# Shaping a minibinder against FliW

The surface this binder covered on FliW, a flagellar assembly factor from Planctomycetota, was made mostly of loops. It had aromatic and aliphatic side chains at its centre and charged groups around its rim, and it took in the tail of the chain. The binder, 94 residues long, met it with two helices.

The target sequence: MEQKKMETLKTEKLGELGYNKEDIIRFEDGIVGYEELKQFILVNFPDCRPFEWLVSVDNPLVALPVINPVPLFTDYDPLKKIDDVSALEMGNKEKVEIFCIVNIGDDASNVTINLKGPILVNMINNKGKQFVLTDDYYALHYPLVQKNA

The starting binder: KFERKLKFGIGLAEIAEESNNEQSKELIKELVRVWVFLIKKQNKNLKEDAEEIIEKFDEKEKETENENFKEIAEAAKEILKNLLEEIEEEEEEQ

The two are predicted to dock like this:
């Protein structure tokens, strides 16, 4: 039996990352703004918890910070809003994780989370898809930290 | 650019001044961790920049009595001081 070979990915933002081919999450439709990028890895650094990084294997200059929105937004239930999750090929497993891209930017007052475009990943088969919610309640640039009033 | 990074970190503490929500304060602390992590990964003058950031938080803490600002500033300084200790330990091993 041949041993699994680690691959390396040289990124500018996060340094050199090791990954296995089986760790690649495939986005057949890409991600909004990065529709041609089909292969990503999800990287967790203890120093950045609970934020994780969705890093393109095809273009390692693209490293998107993401966070699970569900513990943060009690009324946020994207599965109720999505008509068709068949692209994830979900069997009878409950191994779907939900992530939203966070835009950190240069200004702390402009840190936003994309609640309109949740990313769902089937952690069993590593298929991912970004969905676009049509509900006007959620915004592309929702402030991550709420101010008083 | 170091000046923008410094402004971002101070800005996180300033946002906490306006918050009376414990969940929001915890999120700001998590953003501080991400911010310091990015400084660590991207900065060629890490030791000097970390020292300057700590100094600026010390200055800003003297200017305010706001406990939320101080809480965020102390969290940031703690992470940065630990980073400085790691750098010094690595230099001694060389």
């Amino acid at each position: 039996m041949e041993q699994k070979k680690m691959e390396t990915l040289k990124t500018e933002k996060l340094g050199e990352l090791g990954y296995n081919k089986e760790d690649i999450i495939r986005f057949e439709d890409g991600i909004v703004g990065y529709e041609e990028l089909k292969q990503f890895i999800l990287v967790n650094f203890p120093d950045c918890r609970p934020f994780e990084w969705l890093v393109s294997v095809d273009n390692p200059l693209v490293a998107l910070p993401v966070i699970n929105p569900v513990p943060l937004f009690t009324d946020y239930d994207p599965l109720k809003k999505i008509d068709d999750v068949s692209a994830l090929e979900m069997g009878n497993k409950e191994k779907v994780e939900i992530f939203c891209i966070v835009n950190i930017g240069d200004d702390a007052s402009n840190v936003t989370i994309n609640l309109k475009g949740p990313i769902l990943v089937n952690m069993i088969n590593n298929k991912g898809k970004q969905f676009v919610l049509t509900d006007d309640y959620y915004a592309l640039h929702y402030p991550l930290v709420q101010k008083n009033a | 650019k170091f000046e923008r990074k410094l402004k971002f970190g101070i800005g996180l503490a300033e946002i906490a001044e306006e918050s009376n929500n414990e969940q929001s304060k915890e999120l700001i602390k998590e953003l501080v961790r991400v911010w310091v992590f990015l400084i660590k990964k991207q900065n060629k003058n890490l030791k000097e920049d970390a020292e300057e950031i700590i100094e600026k938080f010390d200055e800003k803490e003297k200017e305010t009595e706001n406990e939320n600002f101080k809480e965020i500033a102390e969290a940031a300084k703690e992470i940065l001081k630990n980073l400085l200790e790691e750098i010094e330990e690595e230099e001694e091993e060389q």

Every structure here came from computation, and every gain, loss or tie was likewise an estimate, with nothing measured. Each variant was built on the best design so far, the current lead, and compared with it.

## S24->N

With S24->N, in the second helix, the binder was predicted to bind more tightly. Serine had only grazed the target's V145 and Q146. Asparagine packed against V145 and hydrogen-bonded to the backbone of Q146, which probably outweighed the packing lost at the target's L72 and L14. This variant became the current lead.

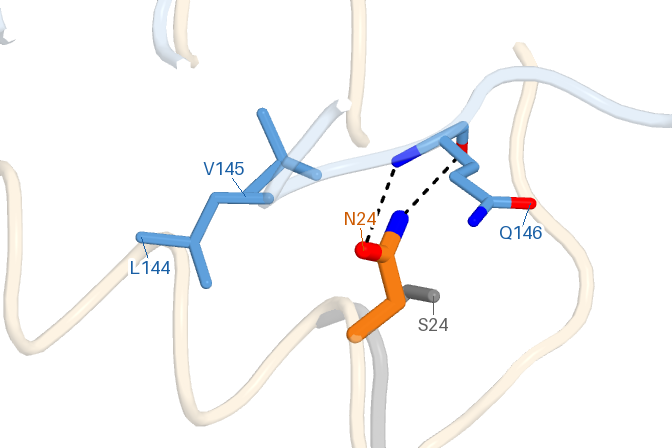
S24->N beside the target's L144, V145 and Q146, with the old side chain gray, the new one orange and target residues blue. These views use one predicted model apiece and draw its polar contacts as dashes; the text counts only contacts that most of the models share.

## Q42->R

The variant Q42->R was predicted to bind more weakly. Glutamine, further along the same helix, had hardly reached the target's K13, whereas arginine packed against it. The added contact brought two positive side chains together, a plausible cost.

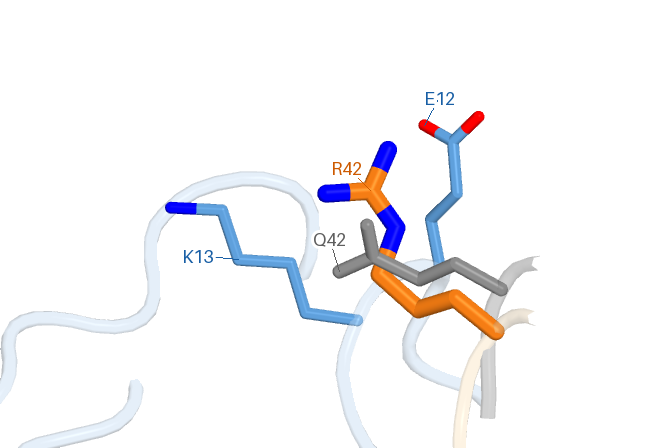
Q42->R with the target's E12 and K13.

## F37->L

Predicted binding became much weaker with F37->L. The second-helix phenylalanine had rested on the target's F45 and C48, and with leucine the complex could not be placed reliably. Leucine is also hydrophobic, so the ring's size and flat face may have been what mattered.

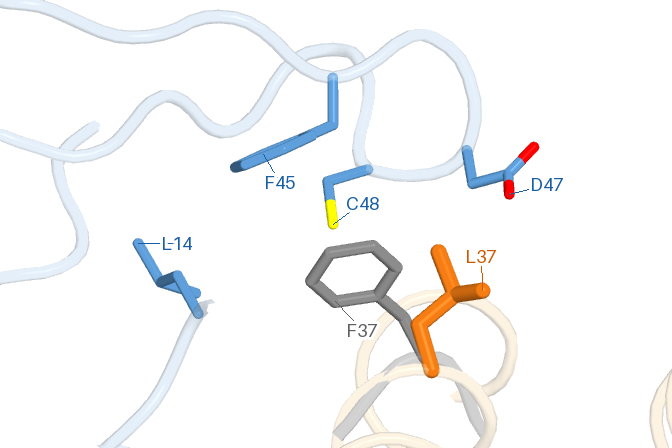
F37->L, laid onto the earlier design's pose, with the target's L14, F45, D47 and C48.

## L38->M

Next door, L38->M was predicted to bind more weakly. Both side chains packed on the target's W53, and the binder's F37 even regained the target's L14. The contacts did not explain the loss, though flexible methionine generally costs more to hold still.

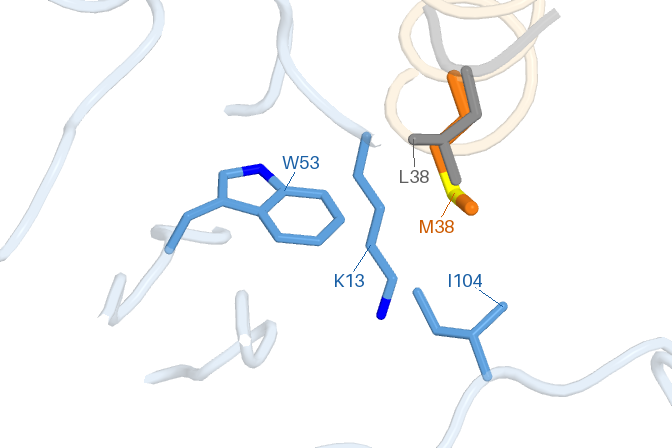
L38->M near the target's K13, W53 and I104.

## R33->D

Reversing a charge in the second helix, R33->D, gave a binder predicted to bind more weakly, with an uncertain placement. Arginine had hydrogen-bonded to the backbone of the target's R49. Aspartate is short, cannot donate that bond, and might have been repelled by the target's D47.

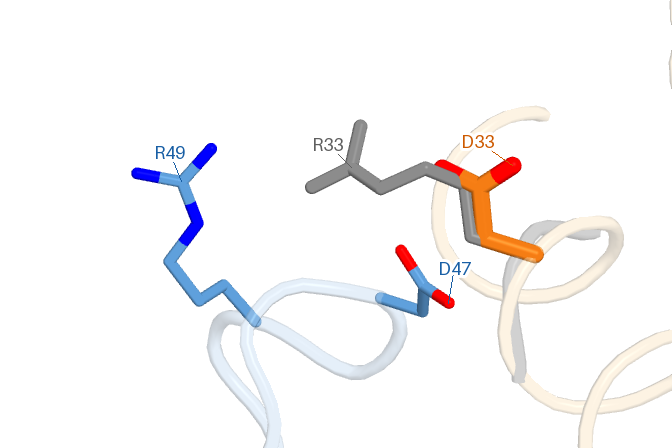
R33->D with the target's D47 and R49.

## Q23->V

The change Q23->V was also predicted to weaken binding. Early in the second helix, glutamine had formed a hydrogen bond to the backbone of the target's L72, while valine kept no lasting contact. A short, nonpolar side chain apparently had little to offer at this edge.

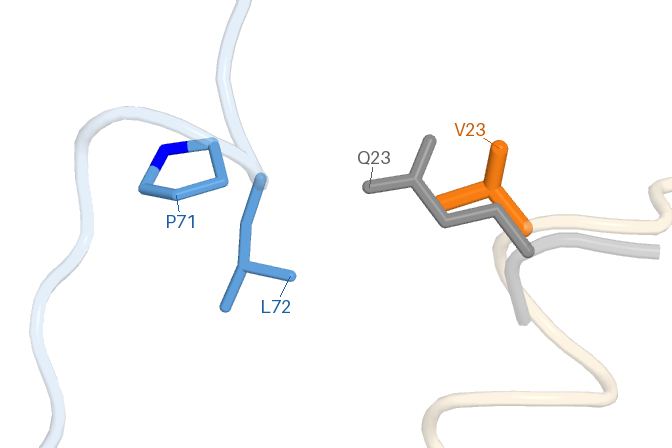
Q23->V beside the target's P71 and L72.

## L12->M

In the first helix, L12->M was predicted to bind more weakly. Methionine sat on the target's A108 just as leucine had. Elsewhere, the binder's L27 regained the target's L72, but its R33 lost the hydrogen bond to the target's R49, perhaps a poor trade.

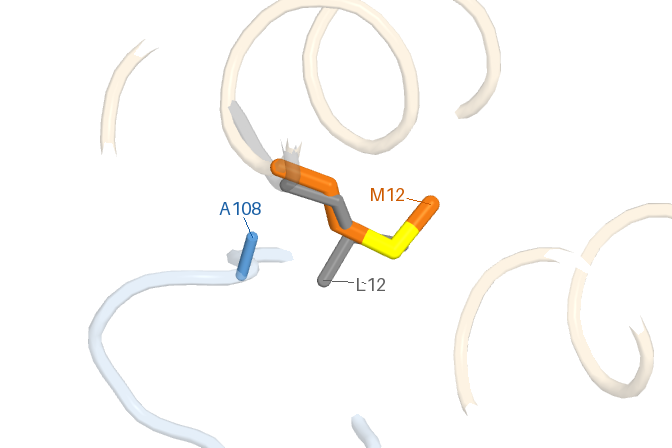
L12->M against the target's A108.

## L31->Q

For L31->Q, the prediction was much weaker binding. Leucine, midway along the second helix, had nestled among the target's F51, V111 and V145. Glutamine yielded no trustworthy arrangement of the complex, plausibly because burying an amide among hydrophobic groups strips away its water without supplying new partners.

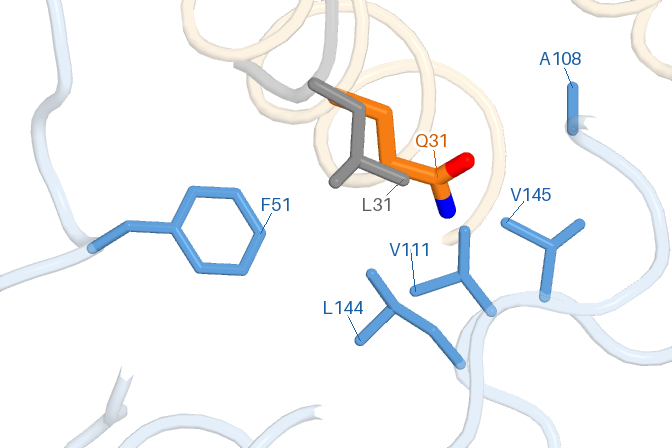
L31->Q among the target's F51, A108, V111, L144 and V145.

## F8->R

The binder carrying F8->R was predicted to bind more weakly. From the first helix, phenylalanine had covered the target's I104, D106, D107, A108 and V111. The aspartates might seem to invite arginine, yet the variant found no dependable position, suggesting that nonpolar packing mattered more here than charge.

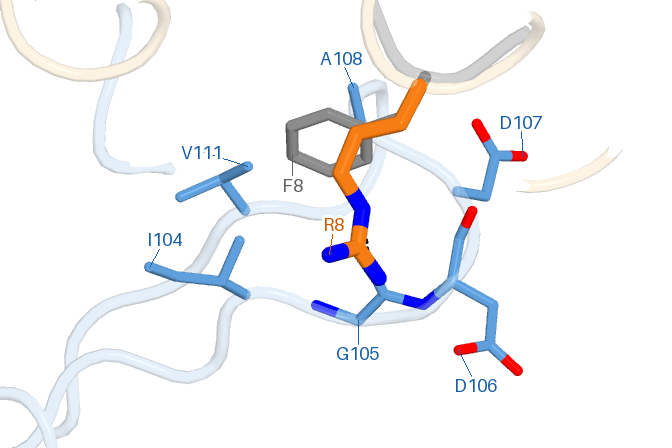
F8->R with the target's loop from I104 to A108, and V111.

## L31->F

Back in the second helix, L31->F was predicted to bind much more weakly. Leucine's fit against the target's F51, V111 and V145 again gave way to an uncertain complex. Taken with the glutamine variant, this suggested a site that needed both hydrophobicity and a particular shape, with little room for a ring.

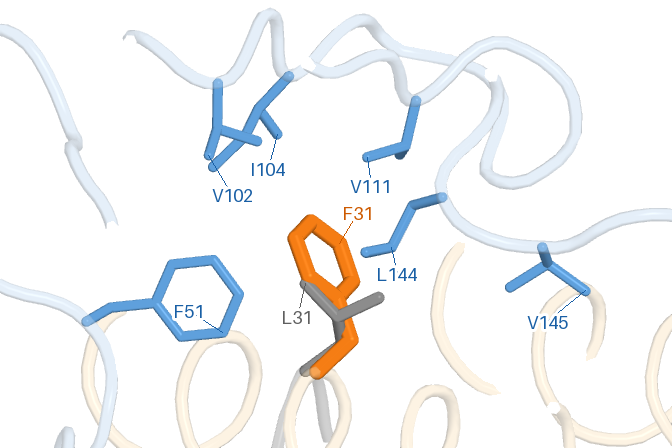
L31->F among the target's F51, V102, I104, V111, L144 and V145.

## V34->M

One helical turn along, V34->M was predicted to bind much more tightly. Valine had touched the target's C48 and F51. Methionine kept those and extended to W53, P65 and I104, apparently filling hydrophobic space beyond valine's reach.

At a distance, the binder's N20 and N21 formed backbone hydrogen bonds with the target's last residue, A149, and the binder's N24 packed on it. The current lead now carried S24->N + V34->M.

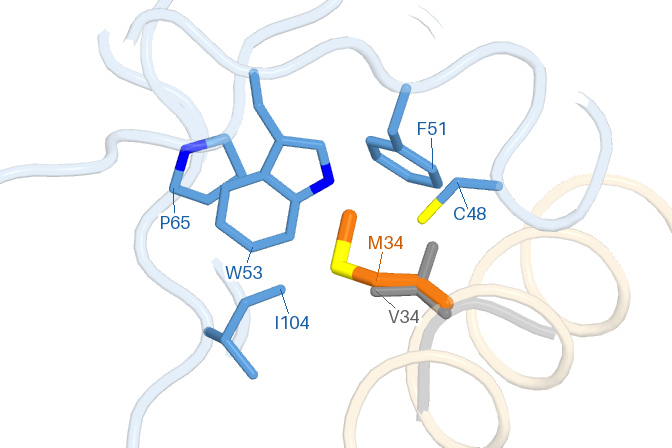
V34->M with the target's C48, F51, W53, P65 and I104.

## F8->L

Much weaker binding was predicted for F8->L. Of the target patch that phenylalanine had covered, from I104 to V111, leucine retained only A108, and the binder's new contacts with the target's A149 vanished too. Since arginine had also fared badly, this position seemed to need a broad hydrophobic face.

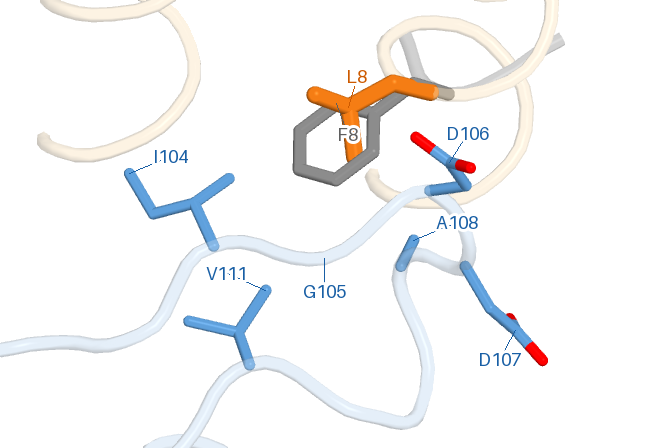
F8->L beside the target's residues I104 to A108, and V111.

## E18->R

With E18->R, late in the first helix, the binder was predicted to bind more weakly. Glutamate had lain against the target's K147, and arginine put a like charge there. Repulsion may have unsettled the target's tail, since the binder's I15 lost K147 and the backbone bonds to A149 disappeared.

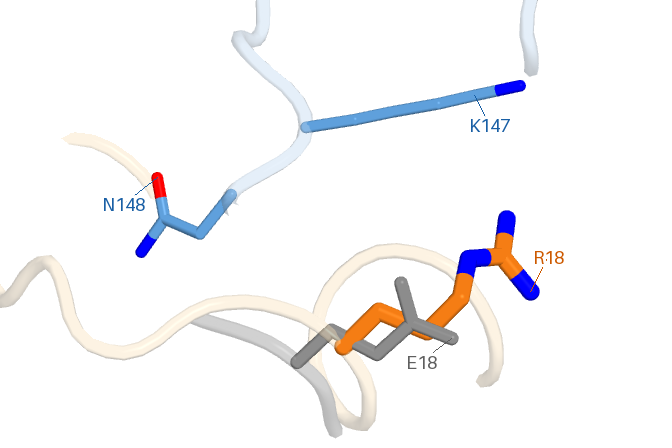
E18->R with the target's K147 and N148.

## E18->D

Predicted binding was essentially unchanged by E18->D. Aspartate only brushed the target's K147, N148 and A149. The binder's N24 gained packing on the target's Q146, while its K40 lost a salt bridge to the target's D47. Charge seemed to matter more than length here, and the current lead kept glutamate.

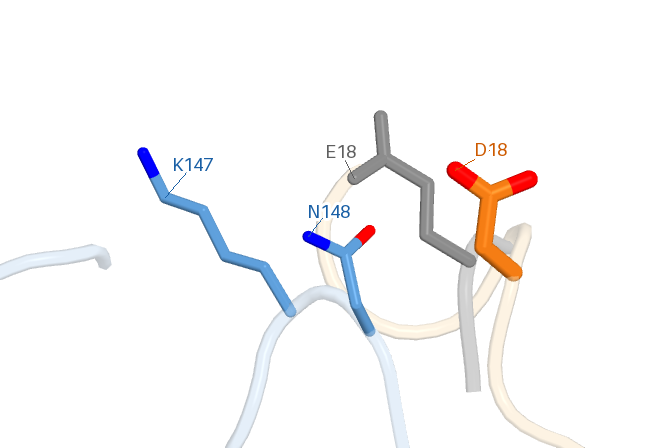
E18->D with the target's K147 and N148.

## E30->W

The change E30->W, in the second helix, was predicted to make the binder bind more tightly. Glutamate had packed only on the target's P50. Tryptophan spread across P50, F51, I67 and L72, and the binder's F37 gained the target's W53.

Some contacts with the target's V145, K147 and A149 were lost, but the broader hydrophobic cover presumably outweighed them. The current lead became S24->N + V34->M + E30->W.

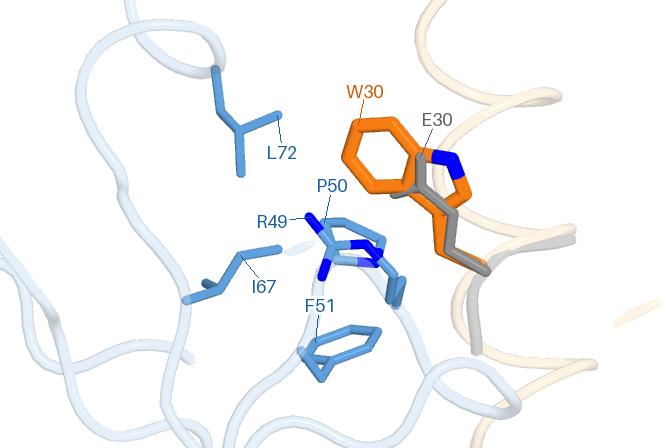
E30->W with the target's R49, P50, F51, I67 and L72.

## S19->V

In the loop joining the helices, S19->V was predicted to bind much more weakly. Neither residue touched the target steadily. Yet although the binder's Q23 gained the target's L72, its L31, F37 and K40 lost L144, W53 and D47, respectively. Branched valine may have distorted the turn and shifted the second helix.

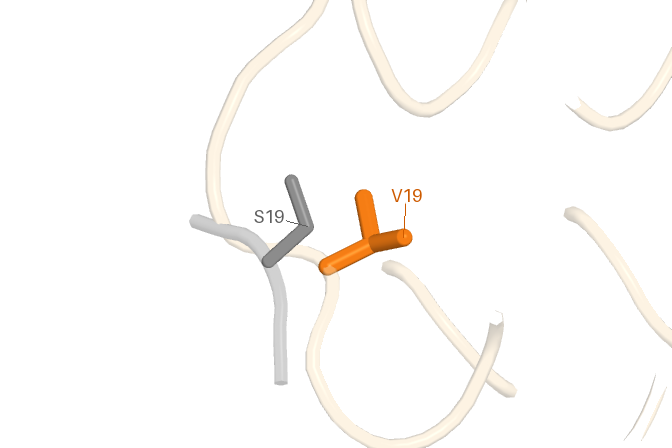
S19->V, with no target residue close enough to be drawn.

## I15->M

The first-helix change I15->M made no appreciable difference to predicted binding. Methionine preserved isoleucine's packing on the target's A108 and S109 and also reached V145. Its flexibility may have offset the extra contact, and isoleucine stayed.

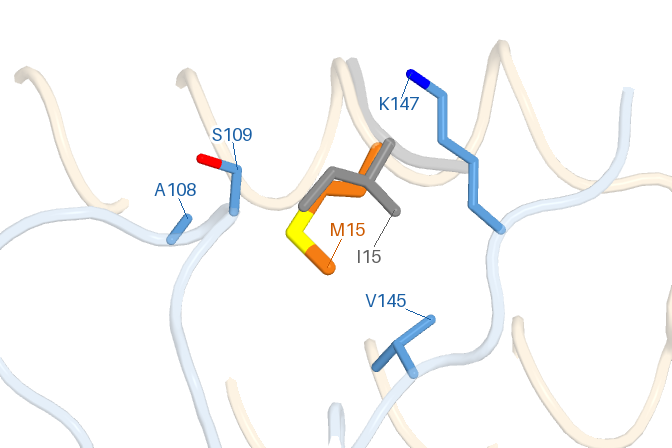
I15->M near the target's A108, S109, V145 and K147.

## Q23->K

With Q23->K, the binder was predicted to bind about as tightly as the current lead. By then glutamine was only skimming the target's P71, whereas lysine packed on L72 and hydrogen-bonded to its backbone. Unlike valine, both are long and polar, which may have been enough at this edge. Glutamine was retained.

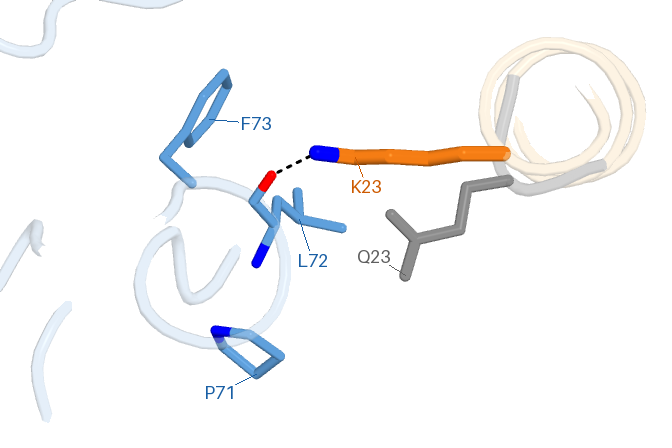
Q23->K with the target's P71, L72 and F73.

## S24->N + V34->M + E30->W

The best design overall combined these changes and was predicted to bind much more tightly than the starting binder, with a confidently modelled interface.

The final binder: KFERKLKFGIGLAEIAEESNNEQNKELIKWLVRMWVFLIKKQNKNLKEDAEEIIEKFDEKEKETENENFKEIAEAAKEILKNLLEEIEEEEEEQ

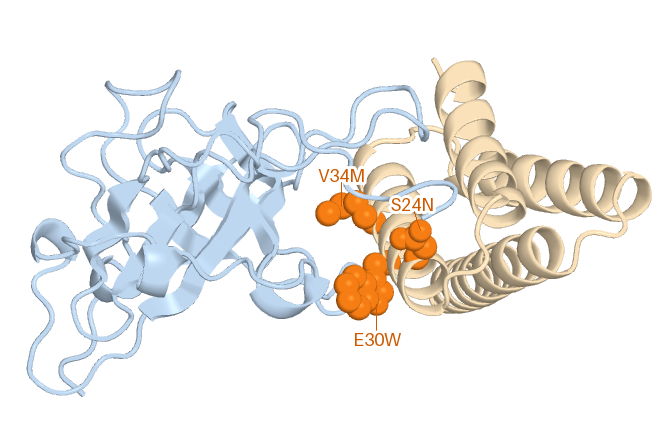
The whole final complex, with the target pale blue, the binder pale orange and the side chains that differ from the start as orange spheres.

## What FliW asked of a binder

Above all, the predictions favored well-fitted hydrophobic side chains. The binder needed aromatic rings at F8, over the target's I104 to V111 loop, and at F37, against the target's F45 and C48. Leucine suited position 31, beside the target's F51 and V111. Larger side chains helped at M34, reaching the target's W53 and I104, and at W30, covering its P50, F51, I67 and L72.

Around that core, the predictions favored hydrogen bonds to the target's backbone, from the binder's N24 to Q146 and from its R33 to R49. They also preferred an acidic residue at binder position 18, facing the target's K147, and a long polar one at 23.

They argued against shrinking either phenylalanine, putting an amide or a ring at binder position 31, replacing leucine with methionine at 12 or 38, and setting arginine beside the target's K13 or K147. Even away from the interface, they favored keeping serine over valine in the binder's turn at position 19.